Redesigning an antibody Fv against arginine decarboxylase

The starting design was an antibody Fv that sat mainly along one helix of arginine decarboxylase from Enterobacteriaceae.

Target sequence: MIESLIHSGEPLGLEAGSKAELMAVLAHAGMTRSVIVCNGYKDREYIRLALIGEKMGHKVYLVIEKMSEIAIVLDEAERLNVVPRLGVRARLASQGSG

Starting design: VH: EVQLVESGGGLVQPGGSLRLSCATSGYTFSDYNMHWMRQAPGKGLEWVAGILPDTGITSYADSVKGRFTISVDKSKNTLYLQMNSLRAEDTAVYYCARQDFLEDDGAPIGLVVWGQGTLVTVSS VL: DIQMTQSPSSLSASVGDRVTITCRASQDIYDVLNWYQQKPGKAPKLLIYYADNLESGVPSRFSGSGSGTDYTLTISSLQPEDFATYYCQQHLLKPWTFGAGTKVEIK

Here is the predicted structure of the unmutated complex.
Amino acid sequence: MIESLIHSGEPLGLEAGSKAELMAVLAHAGMTRSVIVCNGYKDREYIRLALIGEKMGHKVYLVIEKMSEIAIVLDEAERLNVVPRLGVRARLASQGSG
Amino acid sequence: EVQLVESGGGLVQPGGSLRLSCATSGYTFSDYNMHWMRQAPGKGLEWVAGILPDTGITSYADSVKGRFTISVDKSKNTLYLQMNSLRAEDTAVYYCARQDFLEDDGAPIGLVVWGQGTLVTVSS
Amino acid sequence: DIQMTQSPSSLSASVGDRVTITCRASQDIYDVLNWYQQKPGKAPKLLIYYADNLESGVPSRFSGSGSGTDYTLTISSLQPEDFATYYCQQHLLKPWTFGAGTKVEIK
Repeated sequence: MIESLIHSGEPLGLEAGSKAELMAVLAHAGMTRSVIVCNGYKDREYIRLALIGEKMGHKVYLVIEKMSEIAIVLDEAERLNVVPRLGVRARLASQGSG
Repeated sequence: EVQLVESGGGLVQPGGSLRLSCATSGYTFSDYNMHWMRQAPGKGLEWVAGILPDTGITSYADSVKGRFTISVDKSKNTLYLQMNSLRAEDTAVYYCARQDFLEDDGAPIGLVVWGQGTLVTVSS
Repeated sequence: DIQMTQSPSSLSASVGDRVTITCRASQDIYDVLNWYQQKPGKAPKLLIYYADNLESGVPSRFSGSGSGTDYTLTISSLQPEDFATYYCQQHLLKPWTFGAGTKVEIK
């Protein structure tokens, strides 16, 4: 199940632009369910960490920067048995699921 | 050098069983996704099954679910396909193949390394 | 399941000809598409990944294009070693599916 990144009325959570930032965000959030938005070009290790965050109970949105990231997300999501949340950069208030 | 060598093909009657092996060498076995494909004589390619060796998670084509089992023995770097309840339509050359990843971002790409194939014939 | 419709099923061409082969997916596959070449008695060989990237060692006369549901393999100037069967394949969602193949024959 893929969910849209943009959701009117839902407060934005924490943001990461790299694997290192995501590690810090996850350490800060701990087990407290959080909304985490992952930006920046992503390699497999960054995507894997994001999906581990989803498995921990966070809502982790992966903002797609290039098409190869989609293939990585699906491969790693299968590996971790989680449902990924993919987002695209879209215009607010006029955008549905992307 | 990466090598994949299939074995275990042969002639078998309908309803019979056969186990295919794919011996691998030249790489770290658990780092790659592994797959079985087949090709009936004179026909196209068909994906049969896949496995993630690090987790053991498997997947199957509908035509083989419940009859075929993909597995690995990490200590022997070997991929297997156990084929039960064989049917005439299972007659094919069976290939094992390794799915590679791009160096820069780790994106999965196509099936780059293939074995030579092993023929399975299911005939009365 | 994602169906891959490949056309033509066969074609005859001469050395030097420009050859195009098309592949249509039943839904968007986001460029997660491979092209393979197969010669008789041999395993398939990967030519193109992610719709338009040449695999290492593949001659530059091969190119891929397309997006969404419609993809094309082009051989700009057919060589004797290019007479083979070509397959497209999506690997976005399992079960992975191949086109039925396009046999390129000498005219």

Residues are numbered sequentially along each chain, not by an antibody convention. Binder residues are marked heavy or light, and all others belong to the target. Every structure was predicted, and every outcome came from comparing modelled interfaces, not from measurement.

The light chain covered the helix's largely nonpolar stretch around M67, I70, A71 and L74. Heavy CDR-H1, heavy CDR-H2 and light K94 met its charged end at D75, E78 and R79, while heavy CDR-H3 reached across I72 to D43 and R44. Each variant was built on the template, the best design up to that point.

The first variant was heavy I57K + light Y50F. Heavy I57 had packed against E78 and R79, and light Y50 against S68 and A71. It ranked far higher and became the template. Heavy K57 still lay against E78 and added a hydrogen bond to N81, while light F50 kept the tyrosine's contacts. A long, polar side chain plausibly suited this charged edge, though either replacement could have contributed.

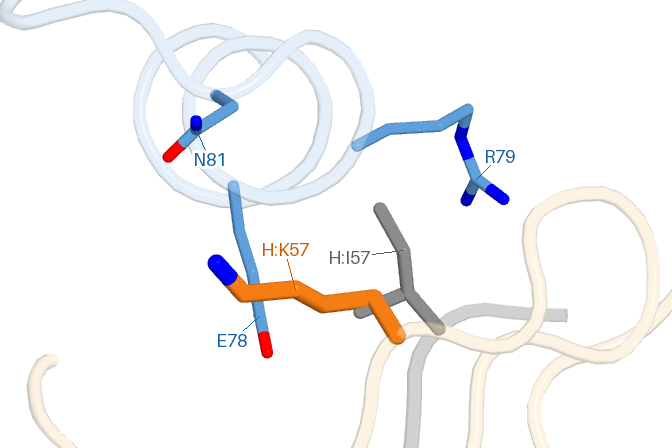
Heavy I57K is shown with the old side chain in gray, the new one in orange, and target E78, R79 and N81 in blue. In every panel, a dashed line is a polar contact in that particular model; some don't hold up in repeat predictions, and the text doesn't count them.

Heavy F101D + heavy G106H + light L92F altered residues that had rested on R44, grazed R44 and I72, and covered L74, respectively. The variant was much less likely to bind, by the model, which found no reliable pose. The added rings may have crowded the interface, but no contacts were available to test that idea.

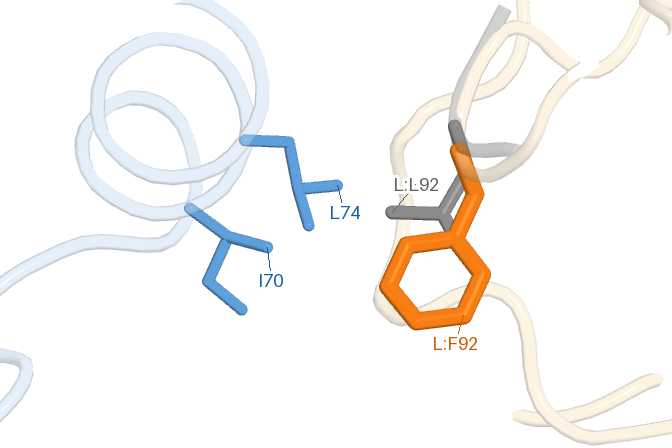
Light L92F is shown with target I70 and L74.

In heavy D54S + heavy F101M + light F50Y, the old residues had formed a salt bridge with R79, packed on R44, and lain against S68 and A71, respectively. This combination ranked lower. Heavy M101 and light Y50 kept their contacts, but heavy S54 lost steady touch with the target, and heavy N33 lost its hydrogen bond to D75. The missing charge opposite R79 was a likely contributor.

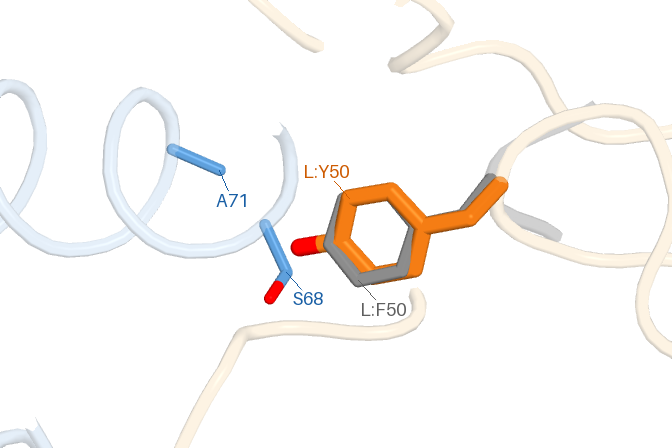
Light F50Y is shown with target S68 and A71.

Next came heavy L52V + heavy T55G + heavy Q99E. Heavy L52 had leaned on E78 and R79 and heavy T55 on R79, while heavy Q99 had no stable contact. The change was computed to be strongly unfavorable. The pose shifted, heavy V52 only brushed R79, heavy G55 and heavy E99 made no lasting contact, and the heavy D54 salt bridge disappeared. Glycine may have loosened the loop, or the new acid may have been repelled by D75.

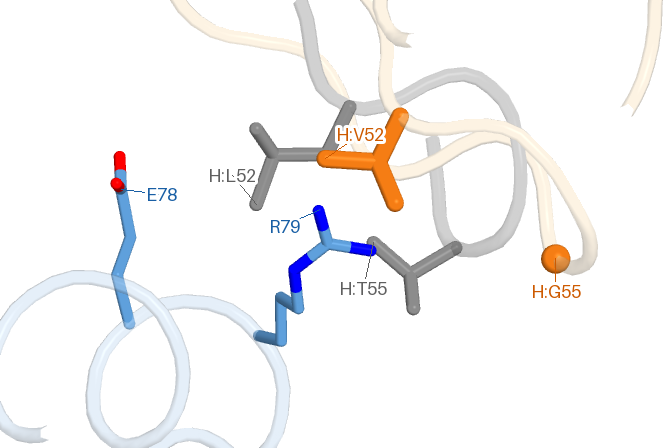
Heavy L52V + heavy T55G is shown with target E78 and R79.

Heavy T55Y + heavy G106D replaced a threonine against R79 and a glycine in faint contact with R44 and I72. The variant ranked far lower, and its pose was uncertain. Glycine allows tight turns and close approaches, so any side chain there may have been awkward, though the tyrosine could equally have been responsible.

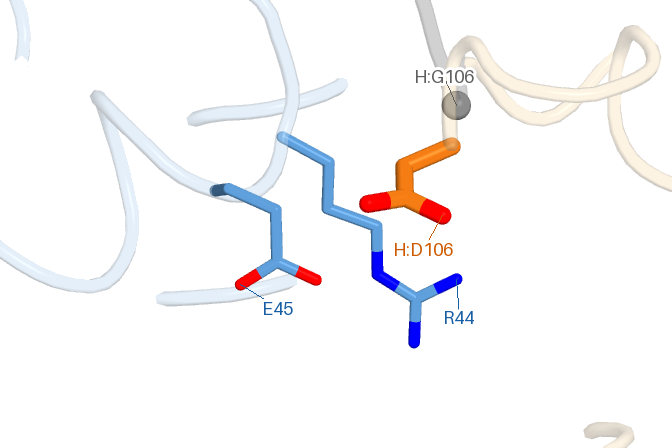
Heavy G106D is shown near target R44 and E45, with the variant overlaid on the template's pose.

Heavy L52T + light Y30F changed the leucine against E78 and R79 and the tyrosine against M67 and I70. By the model, binding became less likely. Light F30 kept the ring's contacts, but heavy T52 reached only R79, and heavy P108 slipped off D75. Thinner packing at the charged end may have mattered.

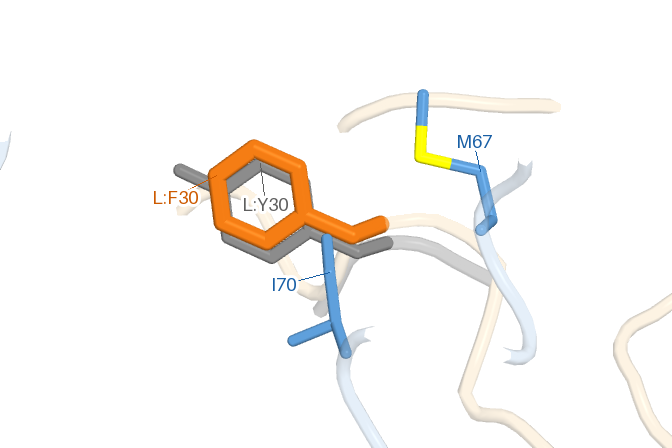
Light Y30F is shown with target M67 and I70.

Heavy L52V + light Y30F revisited the same residues, facing E78 and R79 on one side and M67 and I70 on the other. It ranked lower. Light F30 again held its contacts, while heavy V52 scarcely reached R79 and heavy N33 lost its hydrogen bonds to D75 and R79. Neither pairing separated the smaller heavy-chain residue from the loss of the tyrosine hydroxyl.

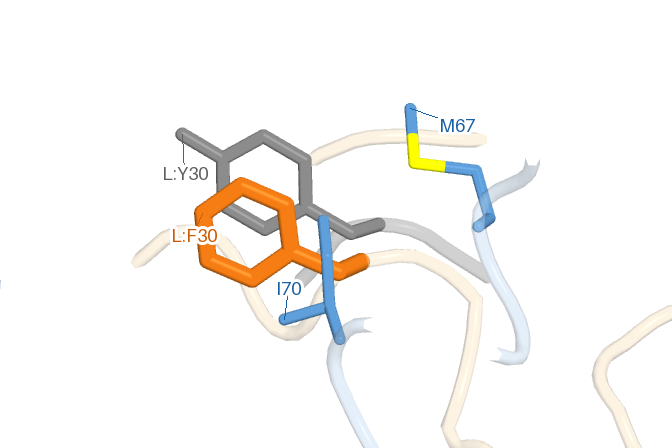
Light Y30F in this pairing is shown beside target M67 and I70.

Heavy D105L + heavy G106L changed neighbors in CDR-H3. The aspartate had packed on D43 and I72, formed a salt bridge with K66, and hydrogen-bonded to S68 and, backbone to backbone, to R44. The glycine had skimmed R44 and I72. The pair was computed to be highly unfavorable. Heavy L105 kept only the D43 contact and the backbone bond, and heavy L106 packed on R44 while heavy F101 lost it. Leucine cannot replace a carboxylate's polar bonds, which probably explained part of the drop.

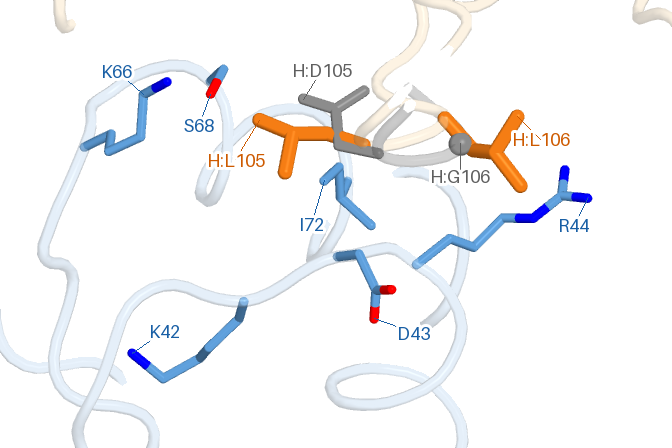
Heavy D105L + heavy G106L is shown with target D43, R44, K66, S68 and I72.

Heavy N33E + heavy D54Q + light Y30L replaced the hydrogen-bond partner of D75 and R79, the salt-bridge partner of R79, and the ring on M67 and I70. The variant ranked much lower and could not be placed with confidence. A glutamate near D75 and E78 would be expected to meet repulsion, although the other replacements also removed a charge and a ring.

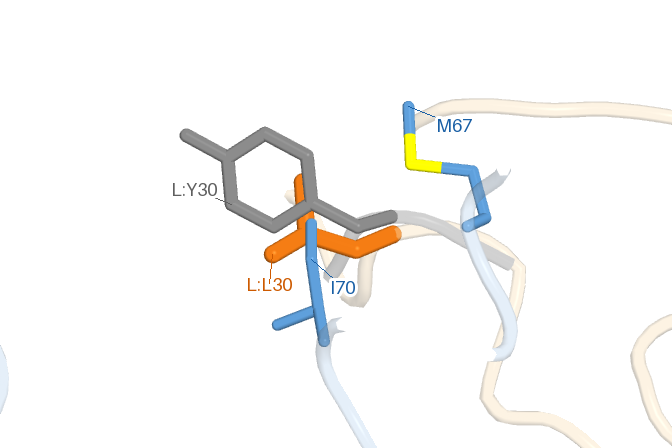
Light Y30L is shown with target M67 and I70.

In heavy N33K + heavy L52V + heavy K57R, the asparagine had bonded to D75 and R79, the leucine had packed on E78 and R79, and the lysine had touched E78 and bonded to N81. This variant was more likely to bind, by the model, and became the template. Heavy K33 formed salt bridges with D75 and E78 and a hydrogen bond to the D75 backbone. Heavy V52 packed on R79, heavy R57 rested on N81, and heavy Q99 gained a bond to D75, though heavy D105 lost its bond to S68. Positive charge facing the acids was the likeliest benefit. Valine, present in earlier lower-ranking variants, was evidently acceptable in this company.

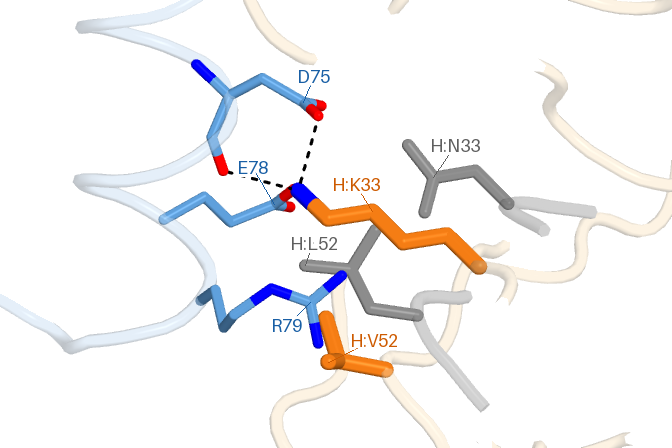
Heavy N33K + heavy L52V is shown with target D75, E78 and R79.

Heavy F101Q + light K94N replaced a ring now only grazing R44 and a lysine in a salt bridge with E78. The result ranked far lower, with no dependable pose. Losing positive charge at E78 was a plausible cause, but was not tested alone.

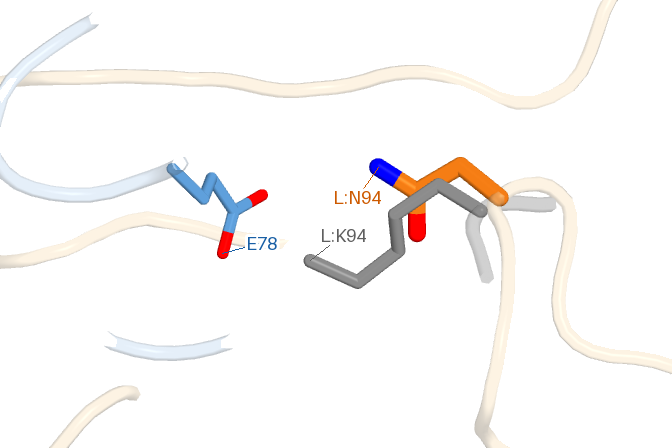
Light K94N is shown near target E78, with the variant overlaid on the template's pose.

Heavy P108F + light V32P changed a proline lying on A71, I72 and D75 and a valine on A71. The model judged binding far less likely and settled on no clear pose. Removing one proline and introducing another could have reshaped both loops, and phenylalanine may have been too large so close to the helix.

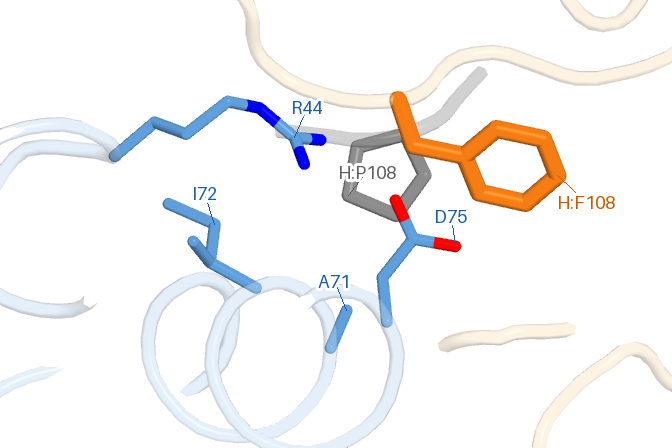
Heavy P108F is shown among target R44, A71, I72 and D75, with the variant overlaid on the template's pose.

In heavy F101L + heavy D105Y, the phenylalanine had brushed R44, while the aspartate had held D43, the R44 backbone and K66. This was computed to be very unfavorable. Heavy L101 packed on R44, and heavy Y105 retained the D43 contact and backbone bond but had no salt bridge to K66. As with leucine earlier, losing the small acidic side chain was the leading suspect.

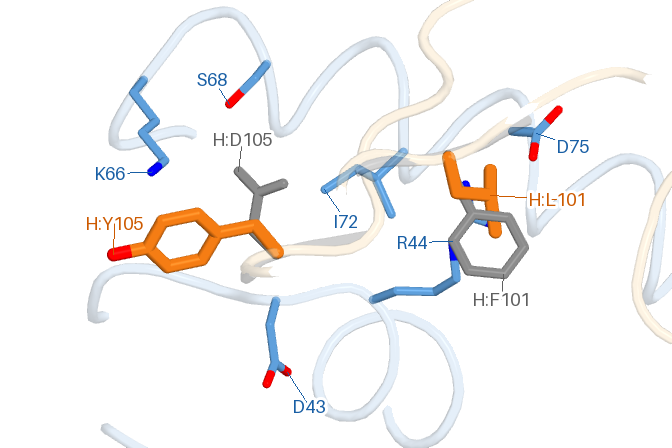
Heavy F101L + heavy D105Y is shown with target D43, R44, K66, S68 and I72.

Light V32I + light H91R replaced a valine on A71 and a histidine with no persistent target contact. The variant ranked higher and became the template. Light I32 reached I70 as well as A71, while light R91 made no steady contact. Heavy T55 and heavy F101 gained packing on R79 and R44, respectively, and heavy G106 lost a backbone bond to R44. The extra carbon probably filled the nonpolar patch better, though an indirect effect of the arginine remained possible.

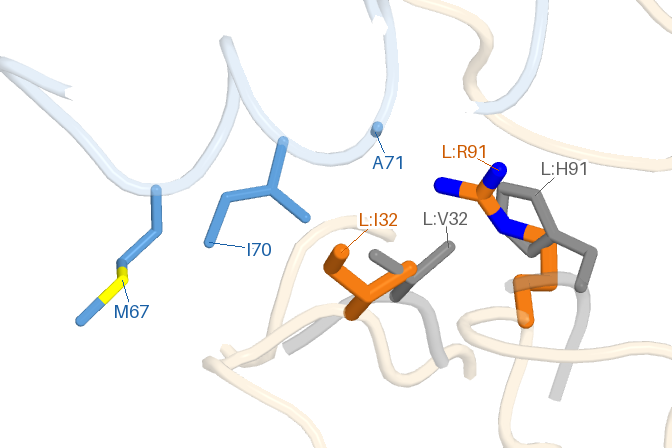
Light V32I + light H91R is shown with target M67, I70 and A71.

Heavy D31N + heavy T55L changed an aspartate at the fringe of R79 and a threonine that packed on R79 and hydrogen-bonded to its backbone. It ranked lower. Heavy N31 had no stable contact, and heavy L55 kept the packing without the bond. Heavy G106 regained its bond to R44 as heavy F101 lost contact there. Weaker polar pairing around R79 was the likely cost.

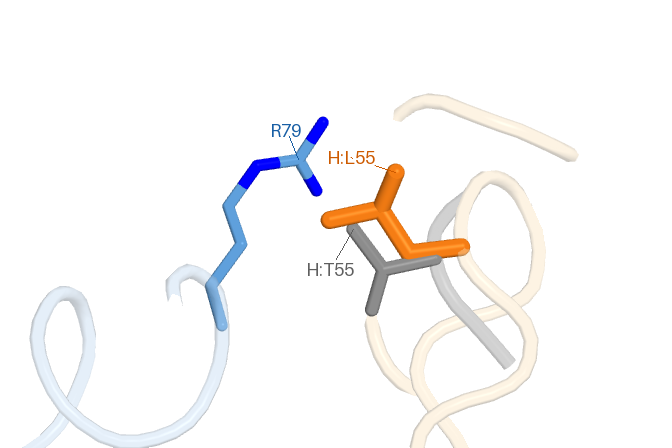
Heavy T55L is shown with target R79.

The best design overall therefore carried heavy N33K + heavy L52V + heavy I57R + light V32I + light Y50F + light H91R. It ranked far higher than the start, with a confidently predicted interface.

Final design: VH: EVQLVESGGGLVQPGGSLRLSCATSGYTFSDYKMHWMRQAPGKGLEWVAGIVPDTGRTSYADSVKGRFTISVDKSKNTLYLQMNSLRAEDTAVYYCARQDFLEDDGAPIGLVVWGQGTLVTVSS VL: DIQMTQSPSSLSASVGDRVTITCRASQDIYDILNWYQQKPGKAPKLLIYFADNLESGVPSRFSGSGSGTDYTLTISSLQPEDFATYYCQQRLLKPWTFGAGTKVEIK

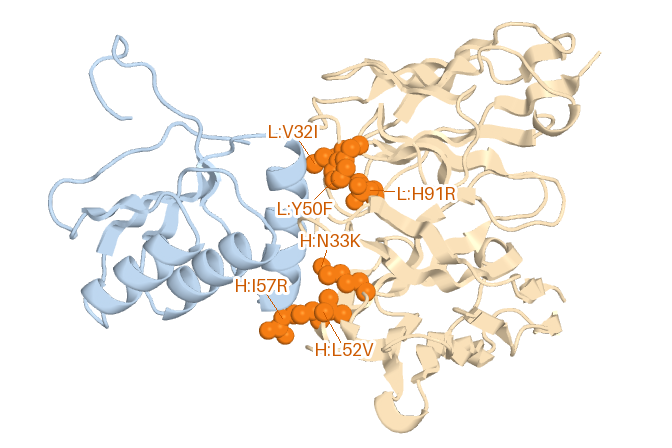
The final complex is shown with the target in pale blue, the binder in pale orange, and side chains that differ from the start as orange spheres.

The predictions favored matching the helix's chemistry along its length. At the charged end, that meant lysines at heavy 33 and light 94 facing D75 and E78, heavy D54 and the small polar heavy T55 at R79, and a long basic residue at heavy 57 near N81. Along the nonpolar stretch, they favored close packing by light Y30, light I32, light F50, light L92 and heavy P108. Near R44, they favored keeping heavy F101, heavy D105 and heavy G106, although the aspartate's salt bridge to K66 was absent from the final model.

The changes to avoid, by the model, were adding acids near D75 and E78, removing polar partners of E78 or R79, and placing bulky residues at heavy 105, 106 or 108. Because replacements always came in groups, these preferences remain inferences about individual positions.